# A two-helix minibinder against bacterial GDP-mannose pyrophosphatase

The binder covered a surface of bacterial GDP-mannose pyrophosphatase formed by the C-terminal helices, an adjacent strand and nearby loops. Aromatic and aliphatic side chains lay there among charged residues and exposed backbone.

Target sequence: MIQPSELSSGDQVDLNEELSGSERVYDGKLLQVYRDVVRLADGHEEIREVIRHPGAAVVVPYLGGGRVIAVRQYRHPLARVTLEFPAGRLDPEEDPQDCARRELAEETGYTAGRWEILFRMHPAPGYADELLVIYLARDLQEGPNHPDEDEQVLVETVDLDFLVNEFRGGRLTDSKTVAALLYLRAFPETLEP

Starting binder: SEDKIQIVQMMFDIMQNFAQSMDELGDEDDDEDKEERREERGERTRRFYAAMLEMALDILEDQ

This is the structural model for those sequences.
Amino acid sequence: MIQPSELSSGDQVDLNEELSGSERVYDGKLLQVYRDVVRLADGHEEIREVIRHPGAAVVVPYLGGGRVIAVRQYRHPLARVTLEFPAGRLDPEEDPQDCARRELAEETGYTAGRWEILFRMHPAPGYADELLVIYLARDLQEGPNHPDEDEQVLVETVDLDFLVNEFRGGRLTDSKTVAALLYLRAFPETLEP
Amino acid sequence: SEDKIQIVQMMFDIMQNFAQSMDELGDEDDDEDKEERREERGERTRRFYAAMLEMALDILEDQ
């Protein structure tokens, strides 16, 4: 990163941008939208539209034998029902693993005795700072389903192979679910006991 | 078909996201194991890419 000094780095292109101003232009129930003014390395200014997001946890609830728990839910922006791994937004100051446990239980009624981070991702860094932390959950125990009051979900047990085929067939397009599937396909040892 | 190309494009977007995630995690710790962890992240990224390229080729050849 180039310091505020007038010196430029000698051998590297400086891609950093300096924040000059920031205004929240929409304060919604879900979205916090900002209009930022940034200064580029050549000194001119540009507008960046930014969504601030508290982050989310995603859970792959693994039953063993290539089987997982997934949920069907209606996604209004897509005007259709999707099939997804359980996921939810962090509450203020919530640790991501605590969020993962809470969302798994709320959406599916399952608890898990064993947790592992698979990876993190920014699903849309071109306009949002949302960070997803993707977990593998094992040693599942089923309890009563307690969905969030704002959500209606149907809980399904499915084969990972079925989900891969839905992706290969173009019917599964949820990025966090696809990314988790592809990770597990690339690192199949992850699912070993 | 165009459907297959779009699926493969989504895979490449995920590959880039994964690589960025590995880079962002890699430099937060200054202990003596830093270089070993950097090498491990590089190897995981290369493995992920190799697996995705194999799947992408398989998808395209099914046409």

All structures and outcomes described here were computed, and none was measured in an experiment. Each round applied substitutions to the best design so far, called the parent. The binder had 63 residues, so every higher residue number below refers to the target.

## 1. I5L/N17L

Relative to the parent, I5L/N17L made the predicted interaction weaker, and it was dropped. In helix 1, N17 had rested against target M121 and hydrogen-bonded to the H122 backbone. Leucine could not form that bond and only grazed both residues, which may have been a poor exchange. Position 5 made no steady contact, although an indirect effect remained possible.

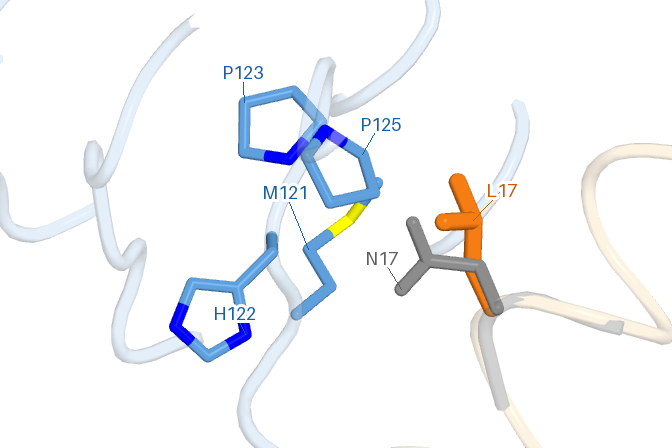
N17L beside target M121, H122, P123 and P125, with the old side chain gray, the new one orange and target residues blue. Throughout, dashed lines are the polar contacts of just the one model drawn; the description keeps to bonds found in a majority of the models.

## 2. I7A/E24Q/M55F/D58E

With I7A/E24Q/M55F/D58E, the binder was expected to bind more tightly, and it became the parent. In helix 2, F55 kept methionine's contacts with target L182 and R185 and added V164, F167 and R168, suggesting that a broad ring filled this site better. The salt bridge from position 58 moved from R168 to R185. In helix 1, the smaller A7 gave up G170, while position 24 still only brushed H122. No substitution could be credited alone.

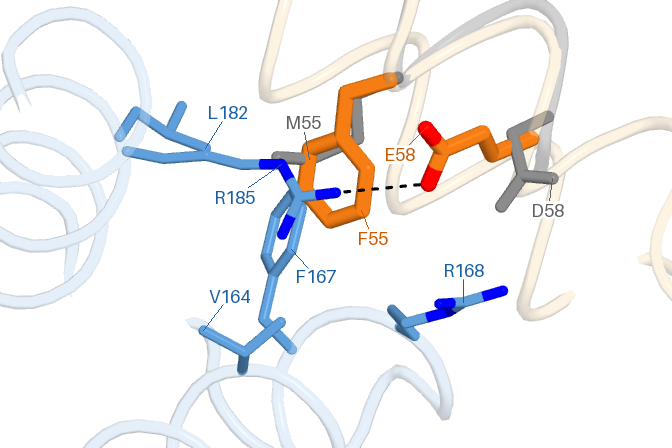
M55F and D58E with target V164, F167, R168, L182 and R185.

## 3. A7I/L25H/F48W

Under A7I/L25H/F48W, interaction was predicted to be disfavoured, so the parent stayed. I7 traded target R168 for G170, H25 lost a glancing contact with R120, and W48 reached the same residues as phenylalanine. Binder D3, M10 and I59 each lost a contact, hinting that the added bulk disturbed the fit.

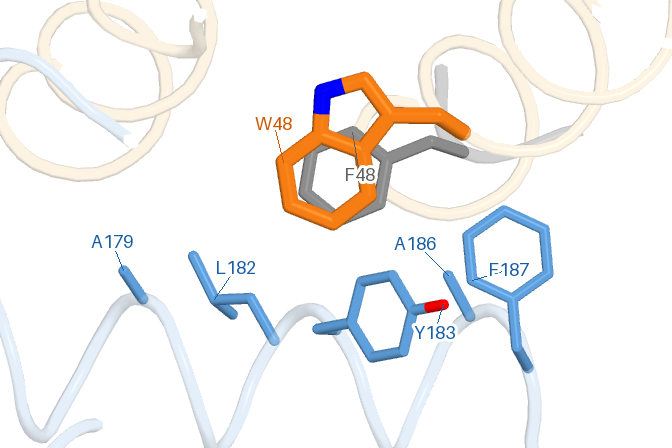
F48W with target L182, Y183, A186 and F187.

## 4. M11I/D27E/R41A

What M11I/D27E/R41A produced was tighter predicted binding, and all three substitutions were carried forward. In helix 1, I11 met target F167 and L182 as methionine had, but with a less flexible side chain. Positions 27 and 41 stayed off the interface. E58 gained a salt bridge to R168, while M10 lost S175 and F55 lost V164. These mixed changes did not clearly explain the gain.

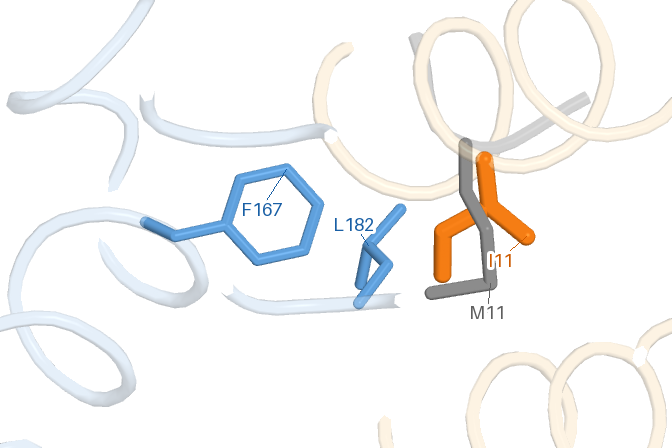
M11I with target F167 and L182.

## 5. D3S/Q24E/M52K

Compared with the parent, D3S/Q24E/M52K made the modelled interaction far weaker and was discarded. The variant could not be placed reliably on the target. In the parent, D3 had touched target G169 and G170, Q24 had skimmed H122, and M52 in helix 2 had leaned on L182. Putting a charged lysine against that leucine was a plausible cause, though it was not tested alone.

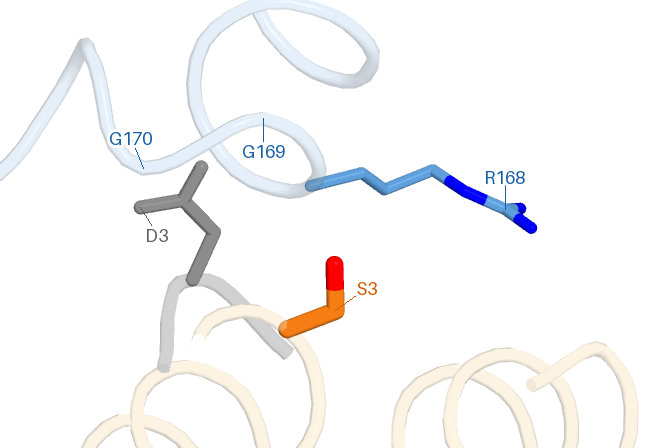
D3S laid onto the parent's pose, near target R168, G169 and G170.

## 6. R44P/I59Y

With R44P/I59Y, the binder was expected to bind far less tightly, and the parent was retained. No trustworthy binding arrangement emerged. R44 had hydrogen-bonded to target Y183 and lain against F187, while I59 had touched R168. Proline could not supply that bond and probably distorted helix 2, and tyrosine may have crowded R168.

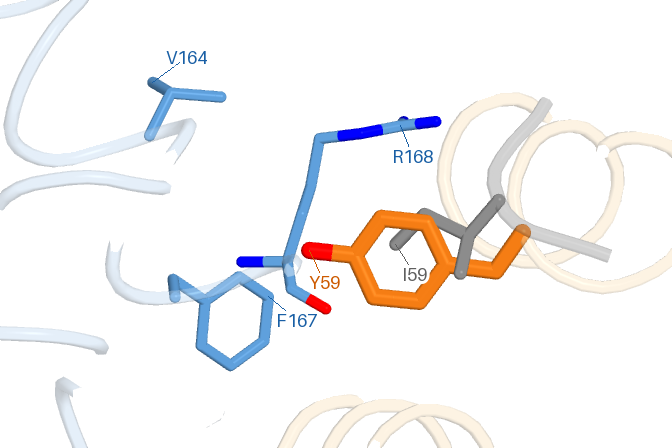
I59Y with target V164, F167 and R168.

## 7. I14V/F18S/A51L

Under I14V/F18S/A51L, interaction was predicted to be strongly disfavoured, and none was kept. The shorter V14 no longer reached target V178. F18 had nestled against F119 and Y183, whereas the small, polar serine only grazed F119 and M121. Binder M22 took up the ring's partners, but N17 lost its packing and hydrogen bond. Position 51 still touched only A186. Thinning the nonpolar face of helix 1 was the likeliest explanation.

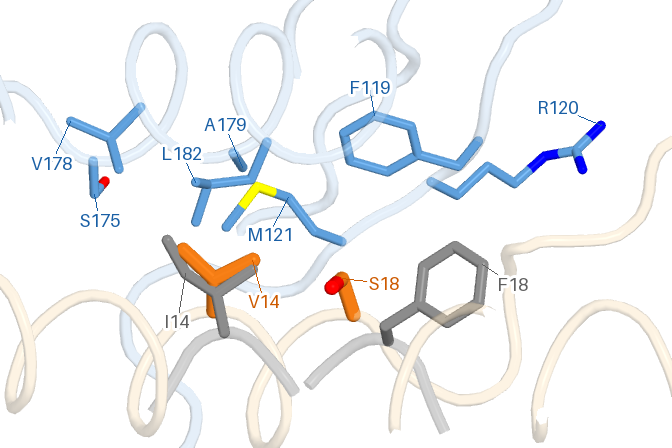
I14V and F18S with target F119, M121, V178, A179 and L182.

## 8. N17L/A50K

N17L/A50K produced tighter computed binding and became the parent. L17 gave up target M121 and the H122 backbone bond but settled against P125, whose nonpolar ring suited leucine. Position 50 had no steady contact before or after. Leucine had found no firm partner in round 1, so its value may have depended on context, or the accompanying substitutions may have decided both outcomes.

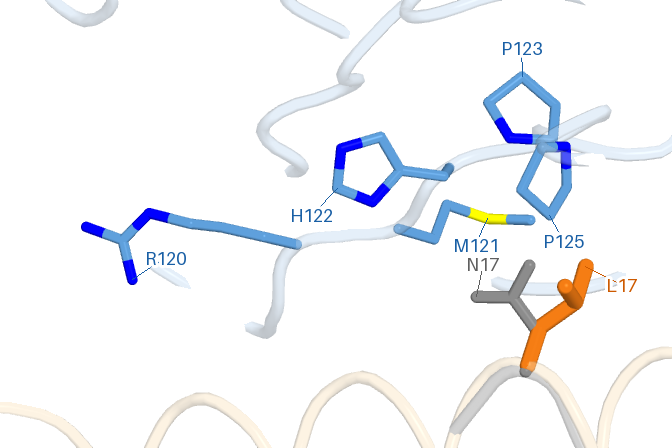
N17L with target M121, H122, P123 and P125.

## 9. M10V/L17I/T45L

Relative to the parent, M10V/L17I/T45L weakened the predicted interaction and was set aside. M10 had spanned target F167, T173 and V178, while valine reached only F167. Position 17 switched from P125 to M121, and position 45 remained off the interface. I11 also lost L182 and I14 lost V178, suggesting that the new β-branched side chains seated helix 1 less well.

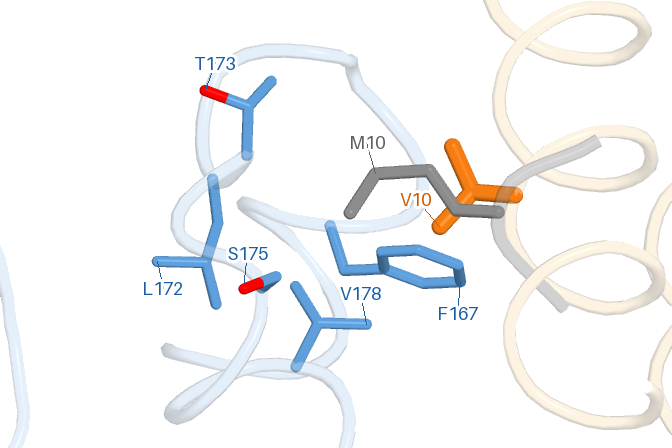
M10V with target F167, T173 and V178.

## 10. R38L/E58M/I59A

With R38L/E58M/I59A, much looser binding was expected, so the parent stood. The variant had no dependable position on the target. R38 had made no steady contact, but E58 had formed salt bridges with target R168 and R185, and I59 had flanked R168. Removing both the charge and the neighbouring bulk probably loosened the end of helix 2.

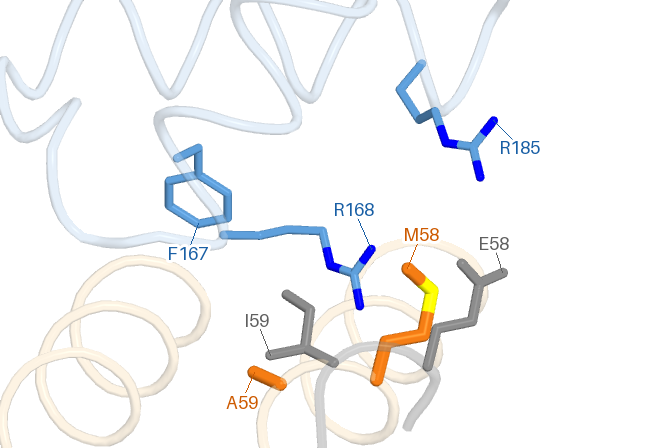
E58M and I59A with target F167, R168 and R185.

## 11. D3E/D30P

Under D3E/D30P, the modelled interaction was disfavoured, and the pair was dropped. E3 lay against target G169 and G170 just as aspartate had, and position 30 in the binder's loop made no steady contact. The contacts did not explain the decline, although proline may have strained the loop.

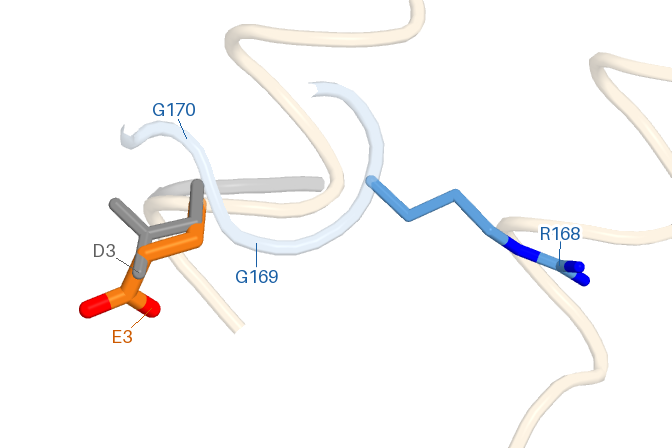
D3E with target R168, G169 and G170.

## 12. A7I/S21Y/A51W

What A7I/S21Y/A51W produced was far weaker predicted binding, leaving the parent in place. Each larger residue touched more of the target: I7 added R168 and G170, Y21 lay against F119 and R120, and W51 added L182 and R185. However, the hydrogen bond from S21 to the R120 backbone disappeared, I11 and I14 both lost L182, and D3 lost G169. Bulk at these small positions may have propped the surfaces apart.

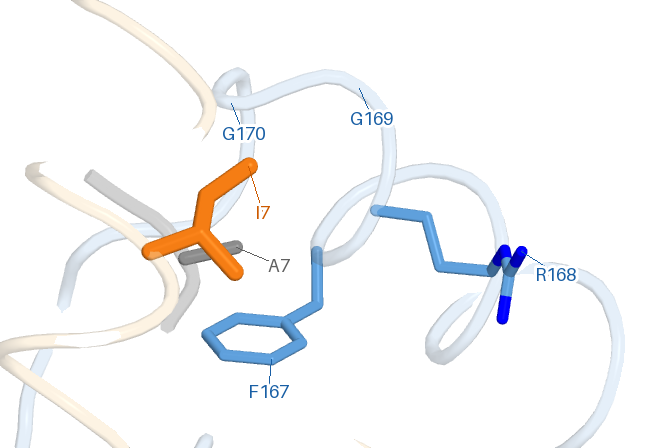
A7I with target F167, R168, G169 and G170.

## 13. D23A/L25F/G26A

Against the parent, D23A/L25F/G26A made the predicted interaction stronger and was carried forward. L25 had lacked a steady partner, whereas F25 reached target R120 and L131. Binder E28 gained a salt bridge with R120 and L17 added P123, although F18 lost F187. Neither alanine engaged the target, but both may have steadied helix 1 by replacing poorer helix formers.

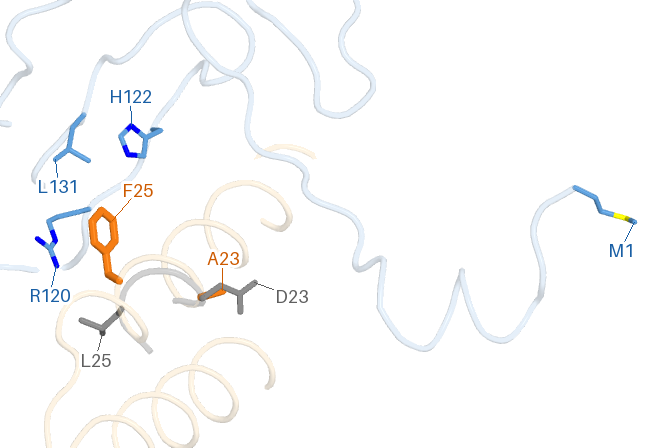
L25F and D23A with target R120, H122 and L131.

## 14. D3E/D31G

With D3E/D31G, the binder was expected to bind about as tightly, and the parent was kept. E3 retained target G169 but lost G170, while loop position 31 stayed off the interface. R44 gained a hydrogen bond to the L118 backbone, as F25 lost its contacts and E28 its salt bridge. Either these changes offset each other or the F25 and E28 contacts contributed little.

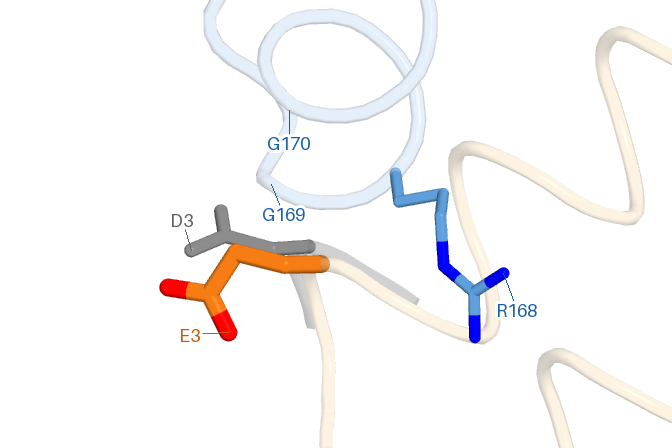
D3E beside target R168, G169 and G170.

## 15. R44M/F48W

Under R44M/F48W, interaction was predicted to be disfavoured, and the variant was dropped. M44 still touched target F187 but could not replace arginine's hydrogen bond to Y183. W48 also lost Y183 while keeping L182, A186 and F187. Although A7 gained R168, the loosened hold of helix 2 on Y183 offered a likely explanation.

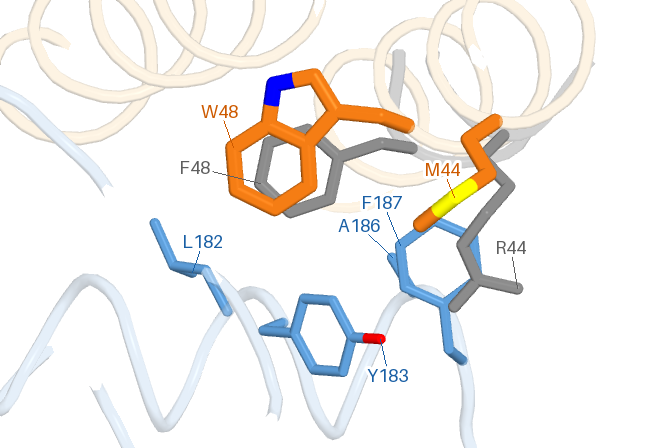
F48W and R44M with target L182, Y183, A186 and F187.

## The resulting design and the target's preferences

The best design came from round 13 and carried I7A/M11I/N17L/D23A/E24Q/L25F/G26A/D27E/R41A/A50K/M55F/D58E. It was predicted to bind far better than the start, with a confidently modelled interface.

Final binder: SEDKIQAVQMIFDIMQLFAQSMAQFAEEDDDEDKEERREEAGERTRRFYKAMLEFALEILEDQ

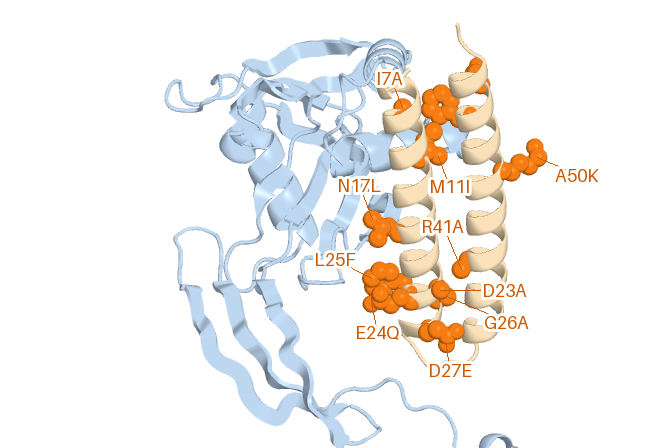
The whole final complex, with the target pale blue, the binder pale orange and side chains that differ from the start as orange spheres.

The predictions favoured a nonpolar core over target F167, V178, L182 and Y183. The binder supplied a long methionine at 10, aliphatic residues at 11 and 14, methionine at 52, and phenylalanines at 18, 48 and 55. L17 and F25 extended this cover towards the target's loop and strands, with less certain benefit.

Around that core, they favoured matched polar groups: a small hydrogen-bonding residue at 21 for the R120 backbone, arginine at 44 for Y183, and an acid at 58 for R168 and R185, with I59 alongside. Salt bridges from R47 to E189 and from D62 to R168 persisted but were never tested.

The disfavoured variants included those that shortened positions 10, 14 or 18, enlarged 7, 21, 48 or 51, put a charge at 52, stripped the contacts at 58 and 59, or introduced proline. Because substitutions always came in groups, each warning remained an inference. Overall, the predictions favoured added bulk only where the existing core packing and polar anchors largely survived.